# Editing a nanobody against the RNA polymerase delta subunit

The target was the HTH HARE-type domain of the probable DNA-directed RNA polymerase subunit delta from Bacillus anthracis.

Target sequence: CSMIEVVHSVLGDKRQATTFNELVQEIAQVLGLSQEQVNAKIAQFYTDLNIDGRFINLGENRWGLRSW

Starting nanobody and first reference, numbered sequentially along the chain: QVQLQESGGGLVQAGGSLRLSCTTSGRTEGILALSWFRQAPGEEREFVGAIEVGGRRTDYADSVKGRFTISRDNAKNTFYLQMNSLKTEDTAVYYCAALSRLSRSTYDVSLYWGQGTQVTVSS

Backbone model:
Amino acid sequence: CSMIEVVHSVLGDKRQATTFNELVQEIAQVLGLSQEQVNAKIAQFYTDLNIDGRFINLGENRWGLRSW
Amino acid sequence: QVQLQESGGGLVQAGGSLRLSCTTSGRTEGILALSWFRQAPGEEREFVGAIEVGGRRTDYADSVKGRFTISRDNAKNTFYLQMNSLKTEDTAVYYCAALSRLSRSTYDVSLYWGQGTQVTVSS
Repeated sequence: CSMIEVVHSVLGDKRQATTFNELVQEIAQVLGLSQEQVNAKIAQFYTDLNIDGRFINLGENRWGLRSW
Repeated sequence: QVQLQESGGGLVQAGGSLRLSCTTSGRTEGILALSWFRQAPGEEREFVGAIEVGGRRTDYADSVKGRFTISRDNAKNTFYLQMNSLKTEDTAVYYCAALSRLSRSTYDVSLYWGQGTQVTVSS
């Protein structure tokens, strides 16, 4: 399961705007990633989140689903 | 703390080119990615593209892919957005934003924003 698909599921379940740092923490927990693995992927994850049209930045680095 | 300053905005005719600059200062060694966004009046802020600092990988929104290019200067304190084949719908305030690590010992990050530079594309 990719990080971006985990984010989609997490936001779908929460149904509320969630900060980037909170999303990273939840993904790390769901996928069992060490801090080192997260650090290696965080820039690409940030870019993927911005490119994917399903997600919207709601200000102050808070993210949600466009479908909301 | 990271400080960002955009420059290079202005008026350009459709089909033309313009290069924006984003100069970084402060604690720049923690920067993980430099990205560009734009916002037209009455619209939500739109992602344009980003460069990952470590690997120099670039990614772009579909609306600008093939026309816009992000690069970094040799001194590594300035990032560029080269905009070619400009269209009237590219008119917006353009912002650069830096994703920067707060500390080596955590994966806490902050996003730092510049003040924006206006790009106007006329027909």

Nothing here was measured; all structures and effects are predictions.

## Trial 1: Glu52Thr and Val109Lys

The binder carrying Glu52Thr and Val109Lys was predicted to underperform the reference. In CDR2, Glu52 had touched target Ala43 and Gln44, hydrogen-bonding to the latter's backbone. In CDR3, Val109 had rested against target Phe20 and Ile42. A charge may suit that hydrophobic patch poorly, but the variant could not be placed reliably.

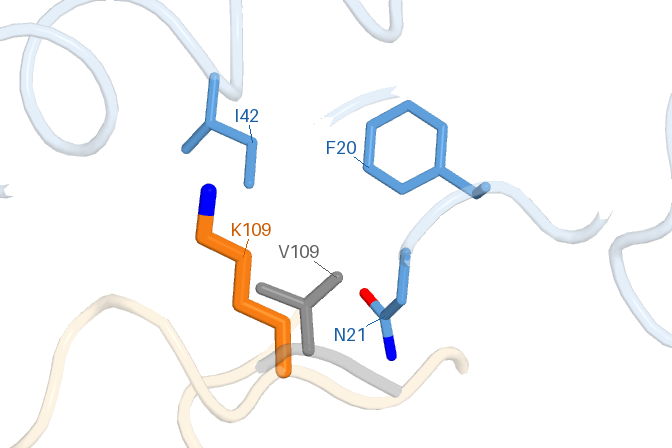
Val109Lys overlaid on the reference pose near target Phe20 and Ile42, with the old side chain gray, the new one orange and target residues blue. Throughout, dashed lines are the polar contacts of just the one model drawn; the text goes by what most predictions agree on, which may be fewer bonds.

## Trial 2: Leu32Asn and Tyr107Arg

Introducing Leu32Asn and Tyr107Arg impaired predicted binding. Leu32 in CDR1 had only grazed target Ile42 and Ala43, whereas Tyr107 in CDR3 had lain against target Val24, Gln25, Gln35 and Val38. Losing nonpolar surface may have mattered, though the new pose was uncertain.

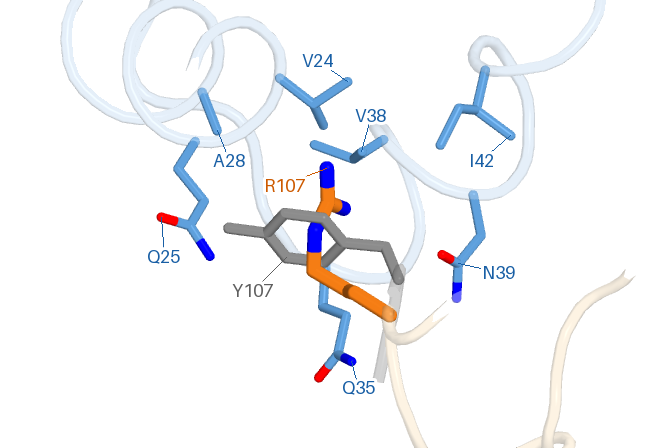
Tyr107Arg overlaid on the reference pose near target Val24, Gln25, Gln35 and Val38.

## Trial 3: Ser35Arg and Asp108Pro

With Ser35Arg and Asp108Pro, binding was expected to suffer. Ser35 in CDR1 had hydrogen-bonded to target Tyr46, and Asp108 in CDR3 had brushed target Asn21 and Gln25. Arginine might crowd the small serine's site and proline might distort the loop, but no dependable pose emerged.

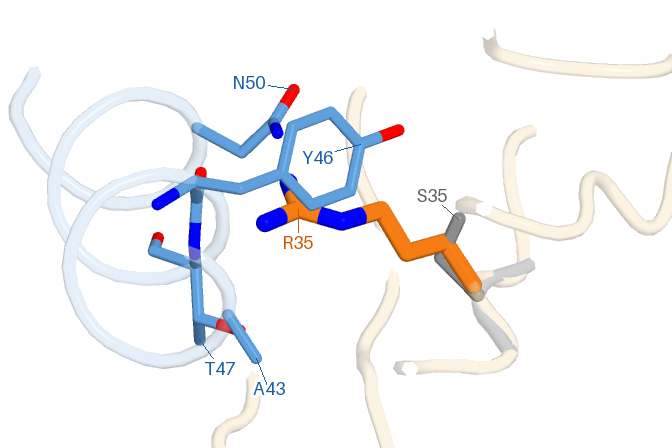
Ser35Arg overlaid on the reference pose near target Tyr46, Thr47 and Asn50.

## Trial 4: Asp59Tyr and Ser105Ile

The variant with Asp59Tyr and Ser105Ile roughly matched the reference in predicted binding and was not kept. In CDR2, Tyr59 retained packing against target Thr47 and Ile51 and added a hydrogen bond to target Gln44. Possibly offsetting this, CDR3 position 105 lost its backbone hydrogen bond to target Gln35, and binder Glu52 stopped packing against target Gln44.

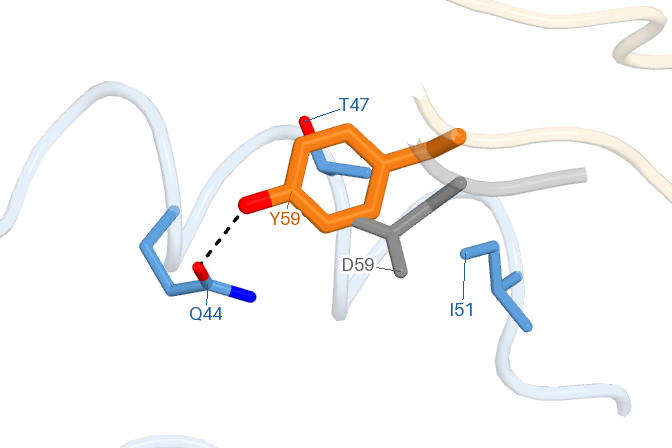
Asp59Tyr with target Gln44, Thr47 and Ile51.

## Trial 5: Arg57Leu and Tyr107Ala

Together, Arg57Leu and Tyr107Ala weakened modelled binding. Leucine's side chain cannot replace the hydrogen bond from CDR2 Arg57 to target Gln44, and alanine lacks the ring that binder Tyr107 had used for packing. Either loss could have contributed; the variant's placement was unresolved.

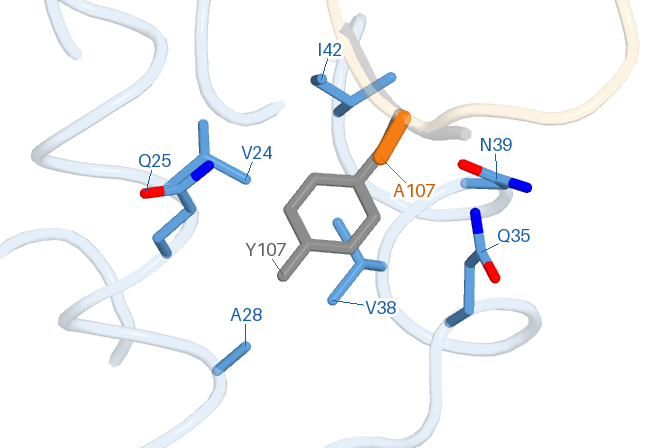
Tyr107Ala overlaid on the reference pose near target Val24, Gln35 and Val38.

## Trial 6: Ala33Leu and Ser105Gln

With Ala33Leu and Ser105Gln, binding was expected to improve greatly, and this variant became the reference. In CDR1, Ala33 had scarcely reached target Ala43, while Leu33 packed against both Ala43 and Tyr46 on the target helix, plausibly filling spare space.

Binder Gln105 gave up the backbone hydrogen bond to target Gln35 and found no lasting contact. Binder Asp108 gained packing against target Asn21, while binder Glu52 lost it against target Gln44. Leucine seemed the likelier contributor, but neither edit was tried alone.

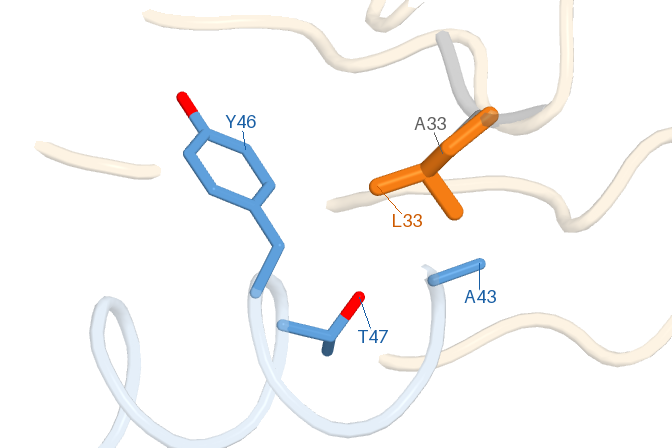
Ala33Leu with target Ala43, Tyr46 and Thr47.

## Trial 7: Arg101Phe and Asp108Gly

The binder carrying Arg101Phe and Asp108Gly fell behind the new reference in predicted binding. In CDR3, Phe101 reached target Asn39 and Ile42, where arginine had made no stable contact. However, Gly108 only skimmed target Asn21, and framework Glu44 lost its salt bridge to target Arg66. These losses, or glycine's flexibility, may have outweighed the gain.

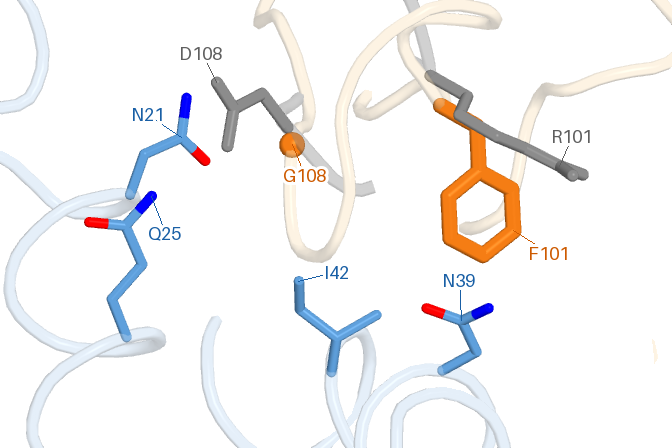
Arg101Phe and Asp108Gly with target Asn21, Asn39 and Ile42.

## Trial 8: Glu52Leu and Tyr107Asn

Introducing Glu52Leu and Tyr107Asn severely impaired predicted binding. Binder Glu52 had rested on target Ala43, and binder Tyr107 on target Gln35. A charge and an aromatic ring disappeared together, and without a trustworthy pose the size of the drop remained unexplained.

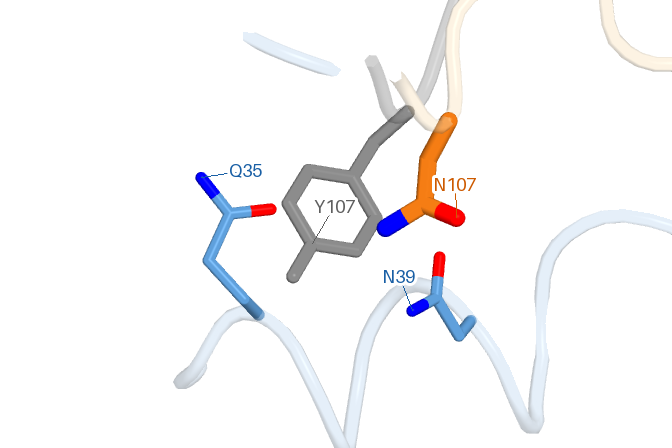
Tyr107Asn overlaid on the reference pose near target Gln35 and Asn39.

## Trial 9: Glu52Trp and Asp108Leu

With Glu52Trp and Asp108Leu, binding was expected to be far weaker. Binder Trp52 touched target Gln44 as well as Ala43, and binder Leu108 preserved packing against target Asn21. The contacts did not explain the decline, though exchanging acidic groups for hydrophobic ones beside polar residues may have been costly.

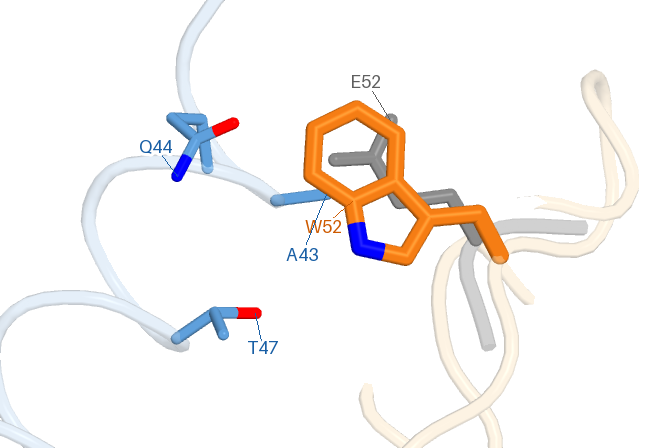
Glu52Trp with target Ala43, Gln44 and Thr47.

## Trial 10: Arg104Pro and Gln105Ser

The variant with Arg104Pro and Gln105Ser was predicted to underperform the reference. Binder Ser105 recovered its backbone hydrogen bond to target Gln35, which Pro104 also grazed. Neither replaced residue had held a persistent contact, so proline's restriction of the CDR3 backbone was one possible cause.

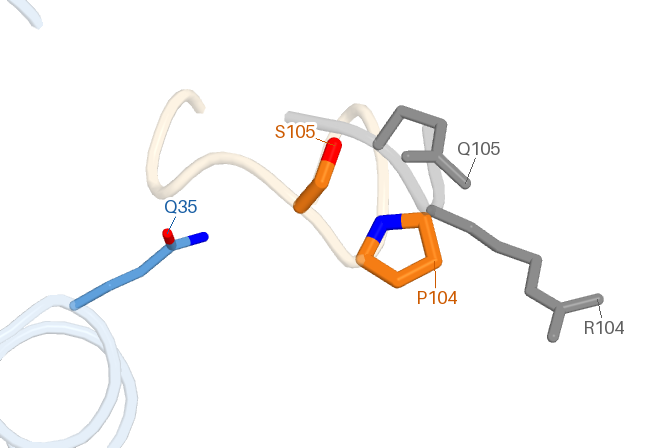
Gln105Ser and Arg104Pro with target Gln35.

## Trial 11: Arg57Tyr and Tyr107Asn

Together, Arg57Tyr and Tyr107Asn reduced computed binding. Binder Tyr57 lay against target Gln44 and Thr47 but lacked arginine's hydrogen bond, and binder position 107 shifted from target Gln35 to Val38. Binder Asp59 also left target Thr47 and approached target Asp48, suggesting repulsion between like charges.

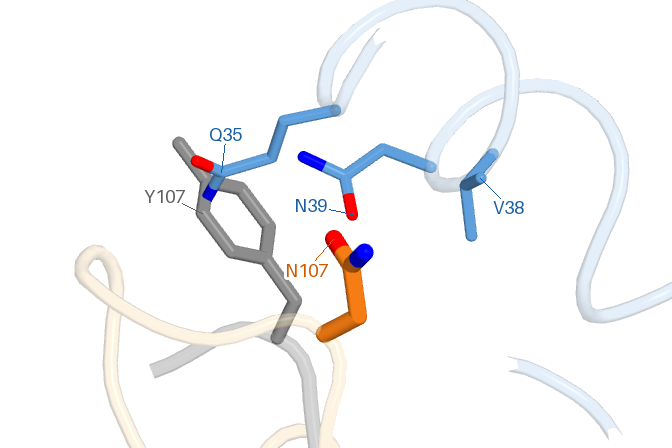
Tyr107Asn with target Gln35, Val38 and Asn39.

## Trial 12: Leu32Ala and Arg104Pro

With Leu32Ala and Arg104Pro, binding was expected to be compromised. Binder position 32 lost its faint contact with target Ile42, and binder Pro104 brushed target Gln35 and Asn39. Binder Arg101 gained a hydrogen bond to the target Asn39 backbone. These contacts offered little explanation; proline may again have constrained the loop.

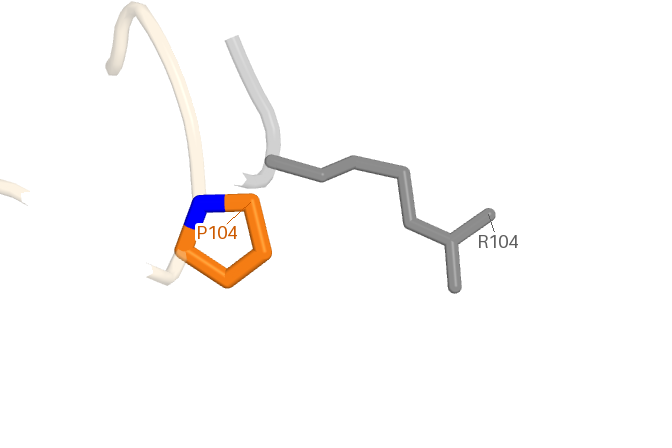
Arg104Pro, with the old binder overlaid on the new pose.

## Trial 13: Glu52Leu and Arg57Met

The binder carrying Glu52Leu and Arg57Met fell far below the reference in predicted binding. The original charged residues had met target Ala43 and Gln44, with arginine donating a hydrogen bond. Nonpolar replacements plausibly served the target glutamine poorly, although no reliable pose was available to check this.

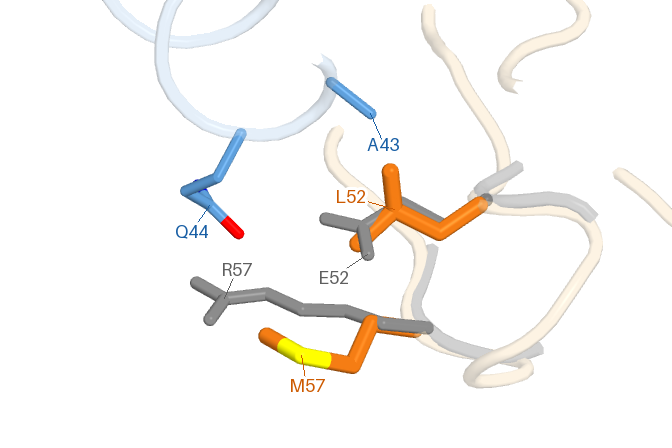
Glu52Leu and Arg57Met overlaid on the reference pose near target Ala43 and Gln44.

## Trial 14: Gly55Asn and Leu111Glu

Introducing Gly55Asn and Leu111Glu improved predicted binding, and both were carried into the reference. In CDR3, Leu111 had simply leaned on target Tyr46. Glu111 kept that packing, hydrogen-bonded to target Tyr46 and strand residue Asn57, and met target loop residue Asn61 through packing and a hydrogen bond to its backbone. Framework Phe47 also gained contact with target Thr47.

Glutamate can pack with its stem while its tip accepts hydrogen bonds. That probably helped, since CDR2 position 55 had no consistent contact before or after, but the edits were not separated.

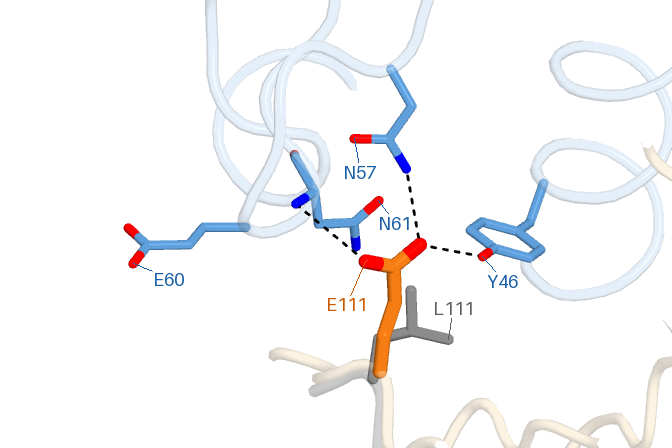
Leu111Glu with target Tyr46, Asn57 and Asn61.

## Trial 15: Glu52His and Val109Met

With Glu52His and Val109Met, binding was expected to drop sharply. Binder His52 added packing and a hydrogen bond to target Gln44, and binder Met109 kept valine's contacts. However, binder Arg57 stopped packing against target Gln44 and binder Glu111 lost target Asn61, suggesting that the replacements disturbed their neighbours.

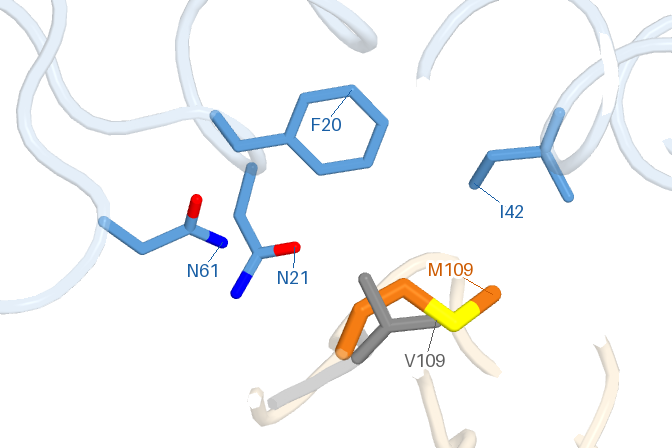
Val109Met with target Phe20, Asn21, Ile42 and Asn61.

## Trial 16: Tyr107Arg and Asp108Phe

The variant with Tyr107Arg and Asp108Phe was predicted to bind about as well as the reference and was not adopted. Binder Arg107 made only glancing contacts where tyrosine had packed against target Gln35 and Asn39, while binder Phe108 stayed against target Asn21. The tyrosine thus appeared dispensable in this pairing.

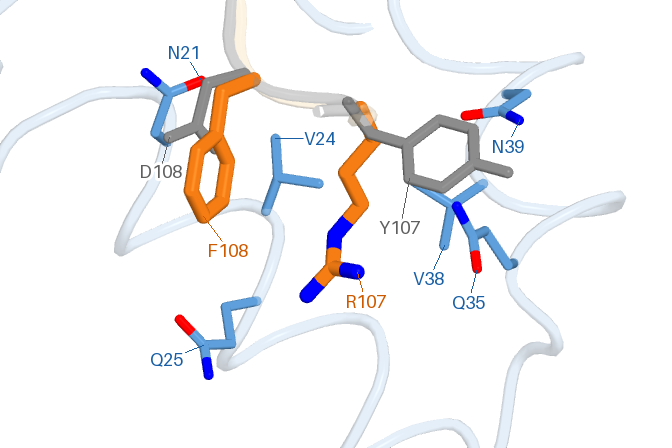
Tyr107Arg and Asp108Phe with target Asn21, Gln35 and Asn39.

## Trial 17: Glu52Gln and Arg101Phe

Introducing Glu52Gln and Arg101Phe left predicted binding essentially unchanged, and the reference stood. Binder Gln52 stayed on target Ala43 and hydrogen-bonded to target Gln44; its glutamate-like shape may explain the tolerance. Binder Phe101 packed against target Asn39, which arginine had only grazed, and Ile42. Binder Leu32 settled against target Ile42 and Ala43, while binder Val109 lost target Ile42.

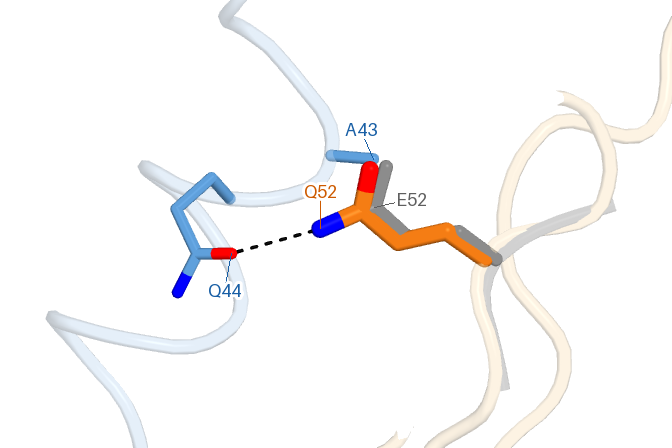
Glu52Gln with target Ala43 and Gln44.

## Trial 18: Glu52Leu and Val109Phe

With Glu52Leu and Val109Phe, binding was expected to weaken. Binder Leu52 added contact with target Gln44, Phe109 retained valine's contacts, and binder Asp59 reached target Ile51. However, binder Phe47 and Asp108 lost packing against target Thr47 and Asn21 respectively, perhaps because the interface shifted around the larger ring.

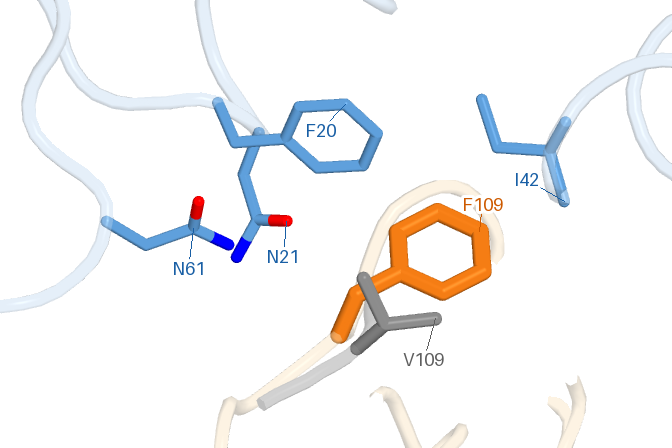
Val109Phe with target Phe20, Asn21 and Ile42.

## The design with Ala33Leu, Gly55Asn, Ser105Gln and Leu111Glu

The best design came from trial 14. It was predicted to bind far better than the start, with a confidently modelled interface.

Final sequence: QVQLQESGGGLVQAGGSLRLSCTTSGRTEGILLLSWFRQAPGEEREFVGAIEVGNRRTDYADSVKGRFTISRDNAKNTFYLQMNSLKTEDTAVYYCAALSRLSRQTYDVSEYWGQGTQVTVSS

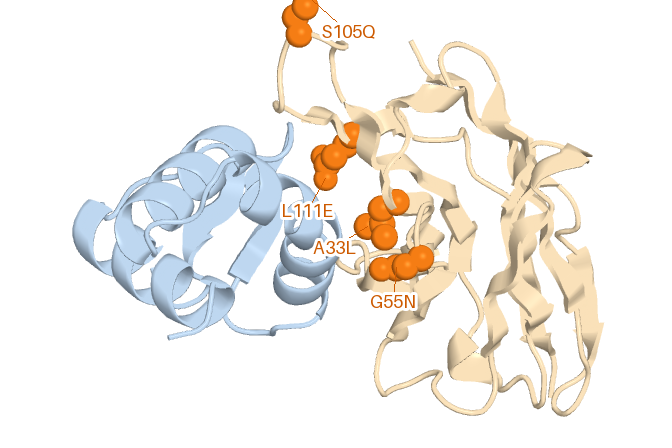
The final complex, with the target pale blue, the binder pale orange and side chains that differ from the start as orange spheres.

## What the predictions favor

The modelled interface centred on the target helix from Ile42 to Ile51. Predictions favored hydrophobic binder residues there: Leu33 against target Ala43 and Tyr46, supported by Leu99 and framework Phe37 and Phe47, with compact Val109 against target Phe20 and Ile42.

Around that core they favored polar binder side chains: Glu111 toward target Tyr46, Asn57 and Asn61, Arg57 toward target Gln44, and glutamate or perhaps glutamine at 52. Framework Glu44 paired with target Arg66. Binder positions 107 and 108 tolerated change only in one pairing.

Because edits came in pairs, the cautions are tentative. Predictions disfavored binders with hydrophobic or aromatic residues at 52 or 57, larger or charged residues at 109, arginine at 35, or proline at 104 or 108.